The target was an antibiotic biosynthesis monooxygenase from Bacteroidota.

Target sequence: MITVKVTYTVQPAFAQQNLENIRRFMKDFREMEGFQYAVYTSADGNTFTHISHHNDAAVQQRVLAVPSFLAFQQQRDASGLTGEPQIEVLHLADAVRPII

Starting minibinder sequence: DKKKKFLKKFKELFKKFKKAVSKALKDSSGSGGESLDEAITYFYKLQWYLRVLLKQDSMSPEEYQELQKEMQKLLLKVQ

The two are predicted to dock like this:
């Protein structure tokens, strides 16, 4: 299982559009299997954390190639992020129920 | 000037990515290890830099696609 945490902050004026773009790619992600994907926001709504879990590398490559997800990334990056996204690979230590 | 900074940083990260892939391949006893985590981390960072370079017209769409394919191929070798 491959787990990646991505955190980034958007300009406040883009936060609502970013949520809308996320909802669009999440709709397409719901048609796919072999991964789990969750998005969290900070209290002010401007900082986003995406946590993804993939069964294997093939699933990860498919998820990263989804057109609605690519469109989200292009629009987010064009909006003027306050800094480069922070990336961390995580290793599952425990969970109450299966993640996938 | 900012274009030069991003291109320089991309080249530095790409070297680090290839080094992490090479170390992970040598560590092919199947432990996964820190080198695999580094390779995945650099892969995601490089993806962001490629999008910035494309937006800045510092990279053609064709070059972007070729680098994407190369990076994906390298990462799959160690996973």
């Amino acid at each position: 299982m491959i787990t990646v945490k991505v955190t980034y902050t958007v300009q406040p004026a883009f936060a609502q559009q970013n949520l809308e773009n996320i909802r669009r790619f999440m709709k397409d992600f719901r048609e796919m299997e072999g991964f789990q994907y969750a998005v969290y926001t900070s209290a002010d709504g401007n900082t986003f954390t995406h946590i993804s879990h993939h069964n294997d590398a093939a699933v990860q490559q498919r998820v990263l190639a989804v057109p609605s997800f690519l469109a989200f990334q292009q629009q987010r990056d064009a909006s003027g992020l306050t800094g480069e996204p922070q990336i961390e690979v995580l290793h599952l230590a425990d969970a109450v129920r299966p993640i996938i | 000037d900012k274009k030069k900074k991003f291109l320089k940083k991309f080249k530095e990260l790409f070297k680090k990515f290839k080094k992490a892939v090479s170390k992970a391949l040598k560590d092919s006893s199947g432990s996964g290890g820190e080198s695999l985590d580094e390779a995945i981390t650099y892969f995601y960072k490089l993806q962001w830099y490629l999008r910035v370079l494309l937006k800045q017209d510092s990279m053609s769409p064709e070059e972007y696609q070729e680098l994407q394919k190369e990076m994906q191929k390298l990462l799959l070798k160690v996973q």

All structures and outcomes here were computed, and no affinity was measured.

## Candidate 1

The binder received Asp37Ile and Gln72Asn. Asp37 had rested against target Val89 and His91, hydrogen-bonding to the latter, and Gln72 had touched target Gln61. The candidate ranked worse than the starting design and was dropped. Ile37 kept both neighbours but could not form the hydrogen bond, while Asn72 made a backbone hydrogen bond with Gln61. Binder Thr41, Tyr44 and Gln79 also lost contacts, so the cost may have been spread across the interface.

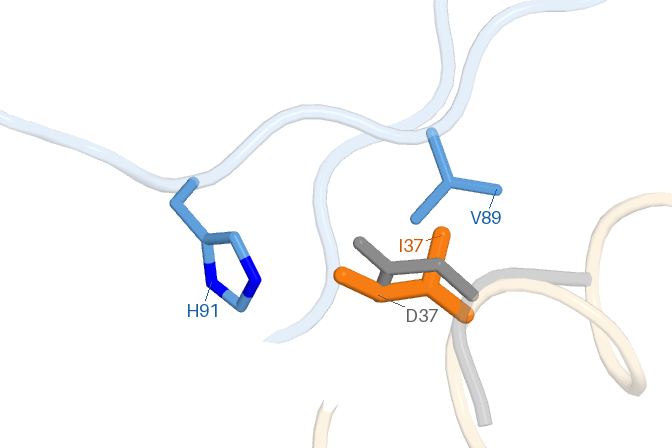
Binder edit Asp37Ile near target Val89 and His91, with the old side chain gray, the new one orange and target residues blue. Each close-up shows one of several predicted models, with close polar atoms joined by dashes; the text follows the consensus of the predictions, so the two can differ.

## Candidate 2

Asp37Glu, Phe43Tyr, Tyr49Lys and Gln72Leu were combined. The original residues had contacted target Val89 and His91, Leu64, Glu84 and Gln61, respectively. Together the edits were predicted to destabilize the complex greatly. The binder could not be placed reliably, and no single edit could be blamed.

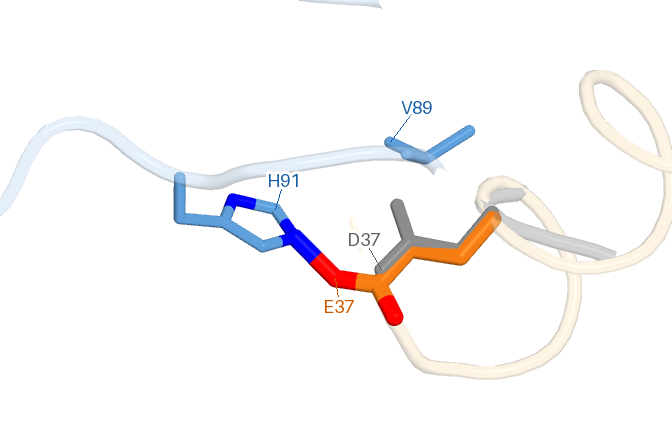
Binder edit Asp37Glu near target Val89 and His91.

## Candidate 3

Tyr49Leu replaced a ring lying against target Glu84, and Gln79Ala shortened the binder's last residue, which had touched target Ala57 and hydrogen-bonded to Gln60. The ranking was essentially unchanged, and the starting design remained the running best. Leu49 made no lasting contact, and Ala79 only grazed target Ile2 and Ala57. Either the lost interactions mattered little, or a new salt bridge from binder Lys9 to Glu84 offset them.

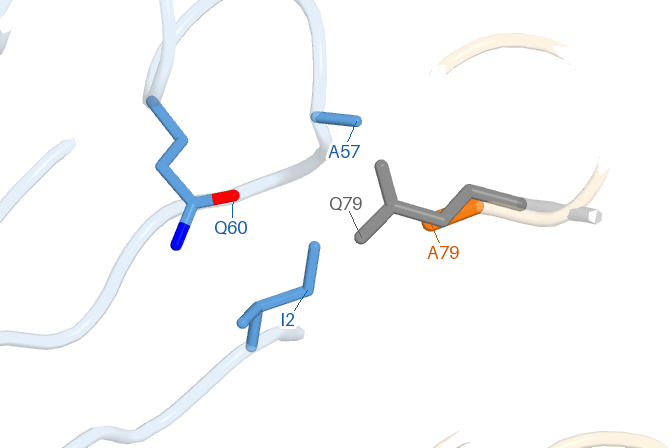
Binder edit Gln79Ala near target Ile2, Ala57 and Gln60.

## Candidate 4

This candidate carried Phe43Met, Lys45Pro, Leu75Tyr and Gln79Arg. Phe43 had met target Leu64, Lys45 and Leu75 had brushed target Ile87 and Gln61, respectively, and Gln79 had engaged Ala57 and Gln60. It ranked far worse, with no dependable binding geometry. Proline lacks the backbone NH that a helix needs, so Pro45 may have distorted the second helix, the binder's main contact surface, although it was not tested alone.

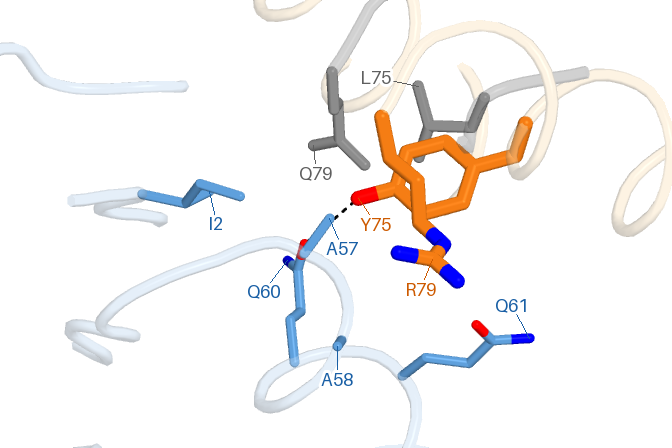
Binder edits Gln79Arg and Leu75Tyr near target Ala57, Gln60 and Gln61.

## Candidate 5

The edits were Tyr44Phe, Lys45Met, Arg51Ser and Gln72Asn. Tyr44 had covered target Val4, Val6 and Ile87 and hydrogen-bonded to Gln60. Arg51 had formed a hydrogen bond with target Gln73 and a salt bridge with Asp77, while Lys45 had skimmed Ile87 and Gln72 had touched Gln61.

The set was predicted to destabilize the complex. Phe44 lay against target Val4, Leu64 and Ile87 without the hydrogen bond, Met45 met Ile87, and Asn72 hydrogen-bonded to Gln61. Ser51 still touched Asp77, but the missing charge pair was a plausible cost.

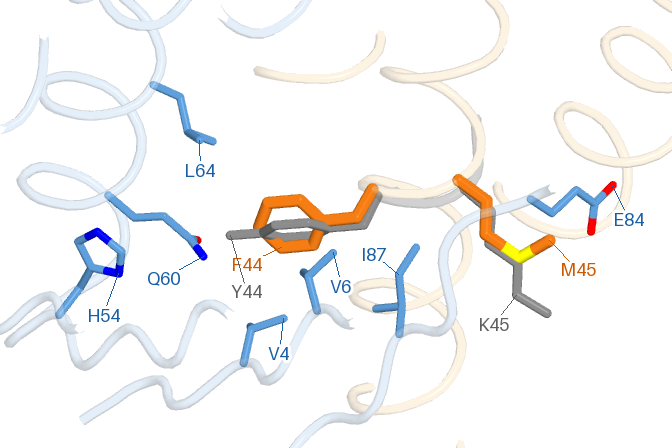
Binder edits Tyr44Phe and Lys45Met near target Val4, Val6, Gln60, Leu64 and Ile87.

## Candidate 6

Arg51Lys and Gln79Asn preserved the chemical class of both residues. Arg51 had engaged target Gln73 and Asp77, close to the like-charged Arg76, and Gln79 had engaged target Ala57 and Gln60. The pair ranked worse. Asn79 retained its predecessor's contacts and added target Ile2, whereas Lys51 kept the hydrogen bond to Gln73 but lost the salt bridge. Positive charge alone therefore seemed insufficient, perhaps because arginine's longer, forked end could reach both partners.

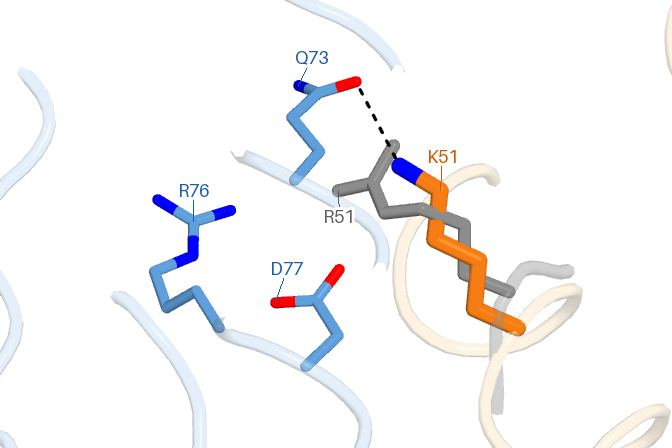
Binder edit Arg51Lys near target Gln73, Arg76 and Asp77.

## Candidate 7

Phe43Leu, Arg51Tyr, Gln72Thr and Leu75Lys were introduced together. Phe43 had adjoined target Leu64, Arg51 had bridged Gln73 and Asp77, and Gln72 and, faintly, Leu75 had touched Gln61. A large destabilization was predicted, and the binder's position became uncertain. Removal of the arginine was again a suspect, though the other edits could have contributed.

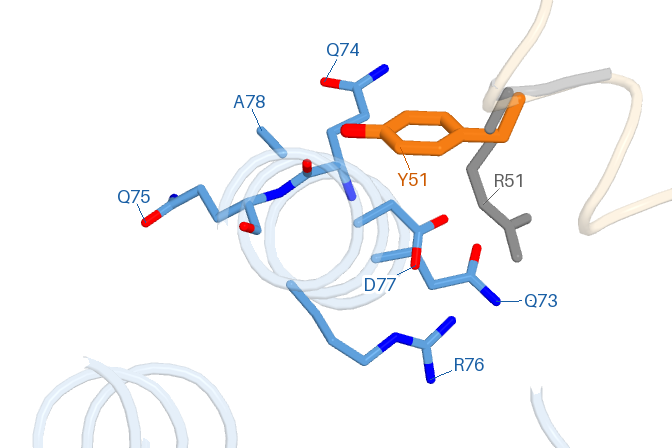
Binder edit Arg51Tyr, overlaid on the earlier design's pose, near target Gln73, Arg76 and Asp77.

## Candidate 8

Ile40Asp changed a single binder residue that had leaned on target Val89. The candidate ranked far worse and gave no trustworthy arrangement of the chains. A carboxylate against this nonpolar strand residue would probably have shed water without finding a compensating partner.

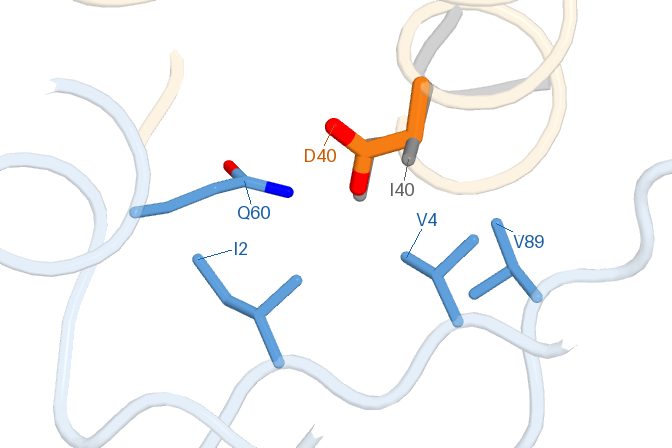
Binder edit Ile40Asp near target Ile2, Val4 and Val89.

## Candidate 9

Trp48Asn was paired with Lys55Met. Trp48 had lain across Glu84 and Pro85 in a target loop, and Lys55 against target Ala78. These edits were predicted to destabilize the complex severely, leaving its geometry unresolved. Small, polar asparagine probably could not replace the broad aromatic surface, although the effect of Met55 was not separated out.

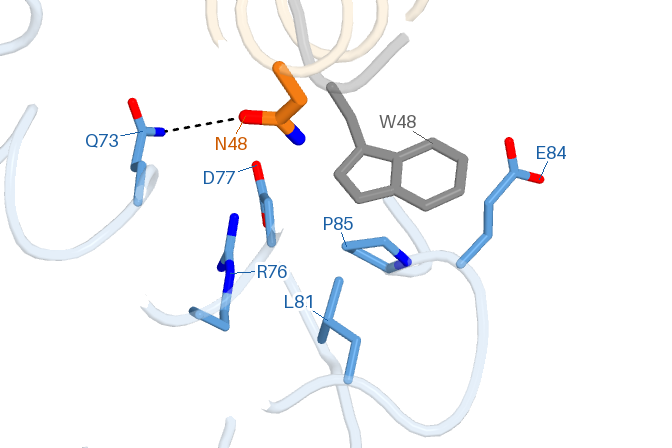
Binder edit Trp48Asn near target Asp77, Leu81, Glu84 and Pro85.

## Candidate 10

Phe43Tyr and Trp48Phe altered the binder rings that had contacted target Leu64 and the Glu84–Pro85 segment, respectively. The candidate ranked better and became the running best. Phe48 nestled against target Asp77, Leu81, Glu84 and Pro85. Tyr43 only brushed target Gln61 and Leu64, and binder Gln72 loosened its contact with Gln61. A fuller fit around position 48 may have helped, but neither edit was isolated. Tyr43 had also been in candidate 2, so it was not enough to explain that failure.

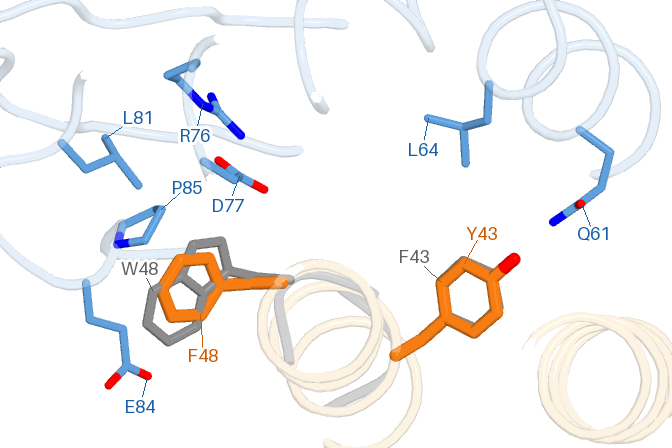
Binder edits Trp48Phe and Phe43Tyr near target Gln61, Leu64, Asp77, Leu81, Glu84 and Pro85.

## Candidate 11

Ile40Leu exchanged the side chain beside target Val89 for its isomer. Predicted stability hardly moved, and the edit was not kept. Leu40 reached target Val4 as well as Val89, while binder Arg51 lost some packing against target Asp77. Given the aspartate result, the site appeared to need nonpolar character more than a particular branching pattern.

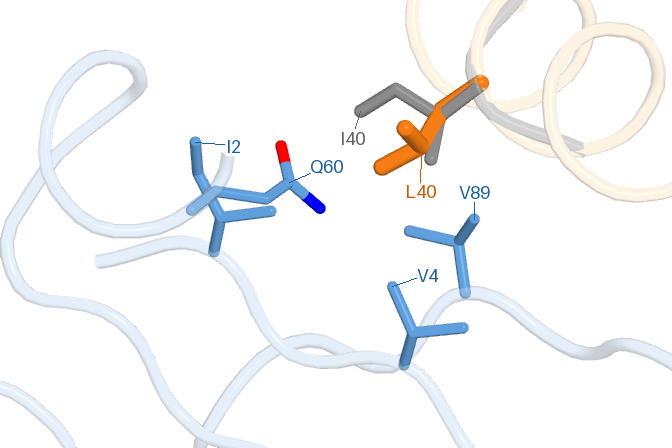
Binder edit Ile40Leu near target Val4 and Val89.

## Candidate 12

Arg51Tyr was made alone. In the running best, Arg51 had lain along target Gln73, Gln74 and Asp77, with its hydrogen bond and salt bridge intact. The candidate ranked far worse, and no credible docking emerged. This edit could thus have accounted for candidate 7 by itself, presumably because a rigid, neutral ring could not pair with Asp77 as arginine had.

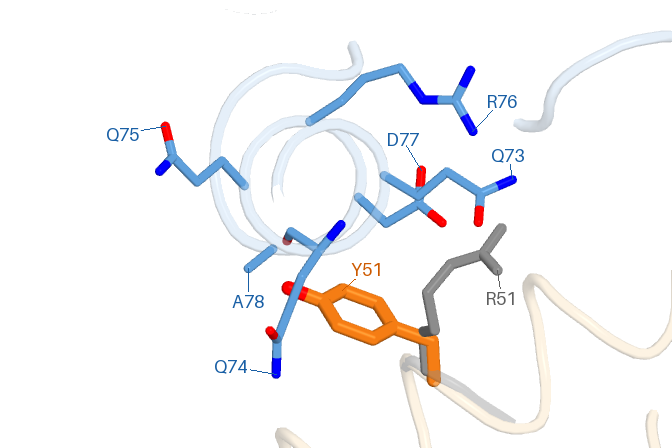
Binder edit Arg51Tyr, superimposed on the earlier design's pose, near target Gln73, Gln74 and Asp77.

## Candidate 13

Asp37Ile, Tyr44Ser, Arg51His and Gln79Asp each replaced a hydrogen-bonding residue, whose respective target partners had been His91, Gln60, Gln73 and Gln60. The combination was predicted to be strongly destabilizing, and the binder found no reliable position. Serine would have left target Val4 and Ile87 poorly covered, and the short, mostly neutral histidine was unlikely to sustain the salt bridge to Asp77. Their shares of the loss remained unknown.

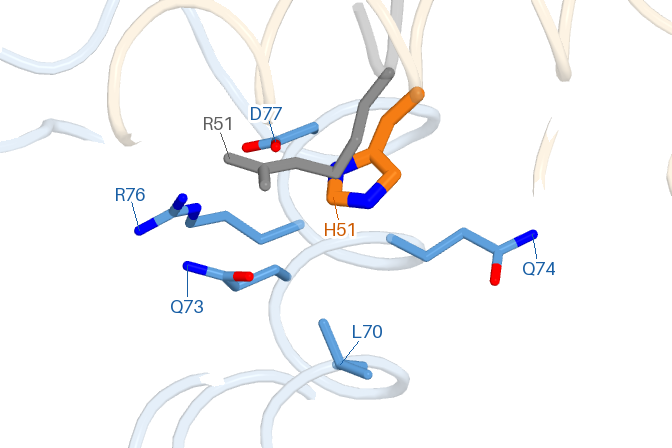
Binder edit Arg51His near target Gln73, Arg76 and Asp77.

## Candidate 14

This candidate combined Gly33Gln, Ile40Leu, Tyr44Leu and Gln72Thr. Gly33 had made no persistent contact, Ile40 had touched target Val89, and Gln72 had grazed Gln61. Tyr44 had covered target Val4, Val6 and Ile87 and hydrogen-bonded to Gln60.

The edits were predicted to stabilize the complex, and all were carried forward. Gln33 reached target His91, Leu40 stayed on Val89, Leu44 met Val4 and Ile87, and Thr72 remained peripheral. Binder Tyr43 gained a hydrogen bond to Gln61, while Thr41, Arg51 and Gln79 each gave up a contact. The new interactions, or glutamine's greater helix propensity than glycine, may have contributed. Neither the ring nor the hydroxyl at position 44 appeared essential.

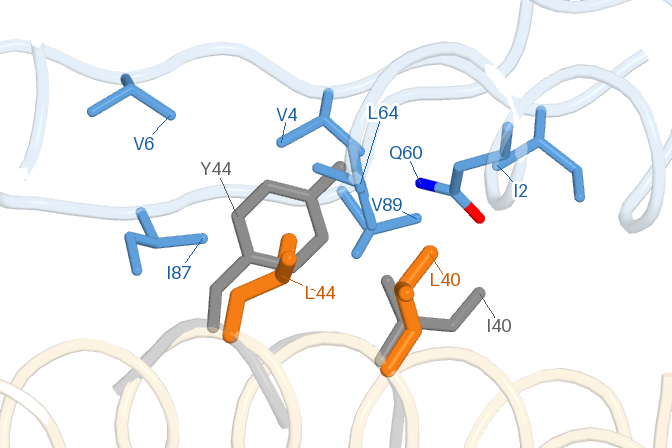
Binder edits Tyr44Leu and Ile40Leu near target Val4, Gln60, Ile87 and Val89.

## Candidate 15

Tyr49Trp enlarged a ring that by then both touched and hydrogen-bonded to target Glu84. The candidate ranked level with the running best and was set aside. Trp49 made the same interactions, so the larger ring apparently added nothing useful.

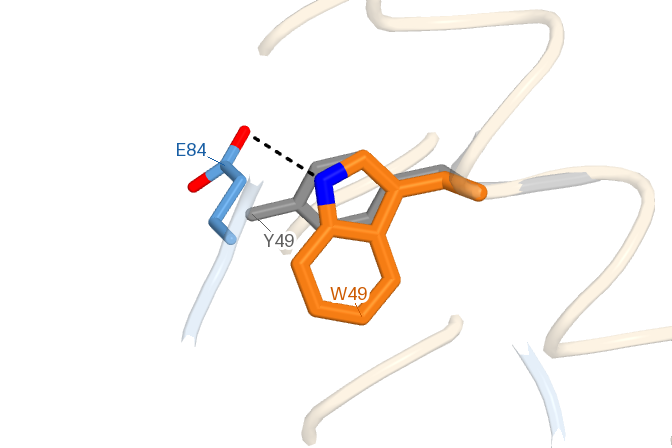
Binder edit Tyr49Trp near target Glu84.

## Candidate 16

Lys55Ala trimmed a long, charged side chain that had rested on target Ala78. This edit was predicted to stabilize the complex, giving a new running best. Ala55 preserved the contact, and binder Arg51 regained its packing against target Asp77. A small, helix-favoring residue probably suited the nonpolar Ala78 and may have left the arginine more room.

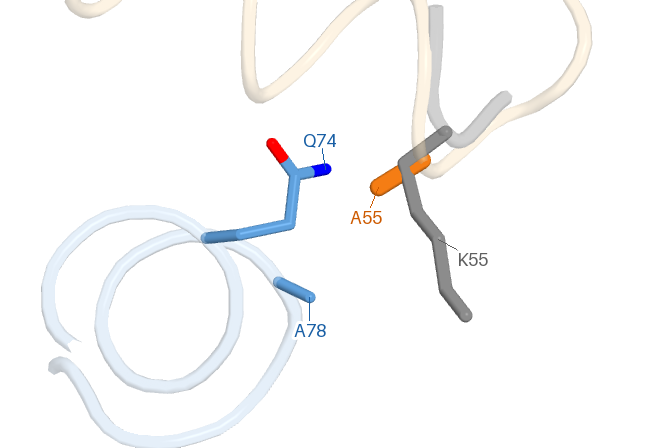
Binder edit Lys55Ala near target Gln74 and Ala78.

## Candidate 17

Lys23Ile changed a first-helix residue with no regular target contact, and Thr41Val one that had skimmed target Ile87 and Val89. The ranking stayed about the same, so neither was retained. Ile23 remained off the interface, and Val41 settled against Val89, a contact that seemed to add little.

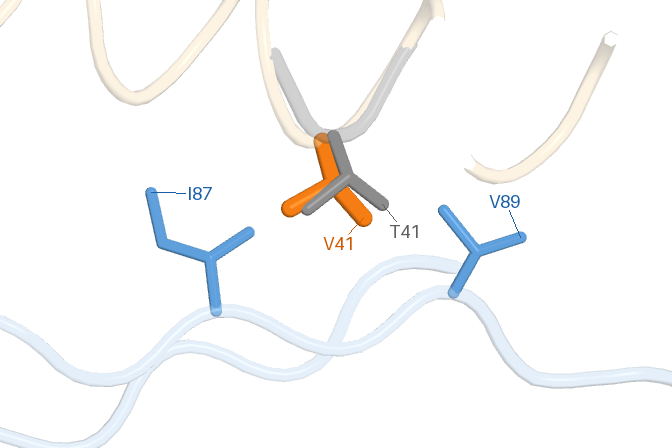
Binder edit Thr41Val near target Ile87 and Val89.

## Candidate 18

Tyr64Arg replaced a residue of the binder's third helix that had not consistently met the target. No appreciable change in stability was predicted, and the running best stood. Arg64 just reached target Gln74, with which binder Arg51 gained a backbone hydrogen bond. These additions may have been too exposed to matter.

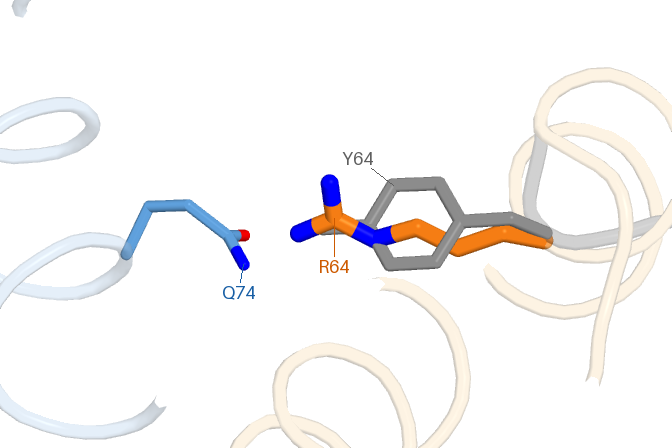
Binder edit Tyr64Arg near target Gln74.

## Candidate 19

Gln33Phe and Asp37Gly accompanied the reversions Tyr43Phe and Phe48Trp. Gln33 had touched target His91, Asp37 had engaged Val89 and His91, Tyr43 had hydrogen-bonded to Gln61, and Phe48 had contacted Asp77, Leu81, Glu84 and Pro85.

The candidate ranked worse and was dropped. Phe33 and Trp48 kept the same target neighbours, showing that the wider contact at position 48 was not unique to phenylalanine. Gly37 only grazed Val89, and Phe43 only Leu64. Losing the hydrogen bonds to His91 and Gln61, along with placing glycine in a helix, was the likelier cause.

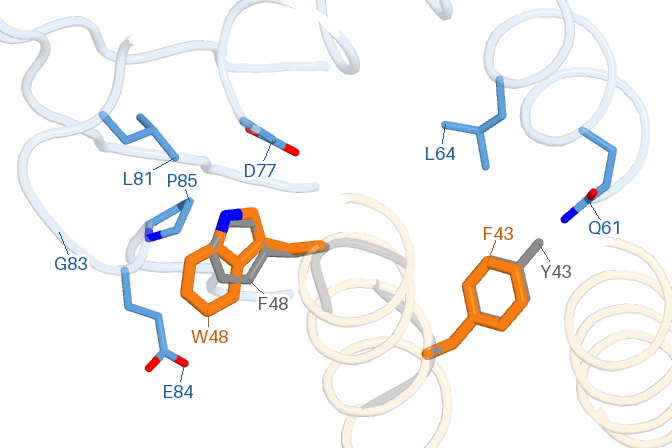
Binder edits Phe48Trp and Tyr43Phe near target Gln61, Leu64, Asp77, Leu81, Glu84 and Pro85.

## The resulting design

Candidate 16 was the best overall. It carried Gly33Gln, Ile40Leu, Phe43Tyr, Tyr44Leu, Trp48Phe, Lys55Ala and Gln72Thr, ranked far better than the starting design, and had a confidently predicted interface.

Final sequence: DKKKKFLKKFKELFKKFKKAVSKALKDSSGSGQESLDEALTYYLKLQFYLRVLLAQDSMSPEEYQELQKEMTKLLLKVQ

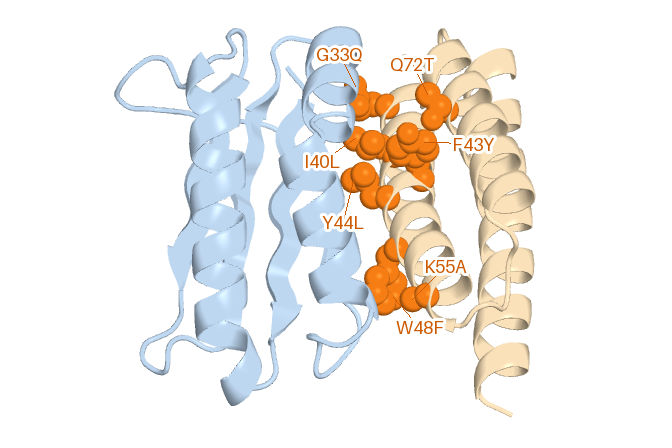
The final complex, with the target pale blue, the binder pale orange and side chains that differ from the start shown as orange spheres.

The predictions favored a binder whose second helix carried most of the interface. Its nonpolar positions suited leucine or isoleucine at 40 against target Val89, leucine at 44 against Val4 and Ile87, an aromatic ring at 48 against Leu81 and Pro85, and a small alanine at 55 against Ala78. Among the polar residues, binder Arg51 stood out, linking target Gln73 and Asp77, and every candidate that replaced it ranked lower. Support for binder Asp37 and Gln33 at target His91, and for Tyr43 at target Gln61, came only from combined edits. Binder positions 23, 41, 49, 64 and 79 tolerated some change without gain.

The clearest things to avoid were a negative charge at binder position 40 and the loss of Arg51. Less directly, the predictions disfavored small polar residues at 44 or 48, and proline or glycine within the binding helix.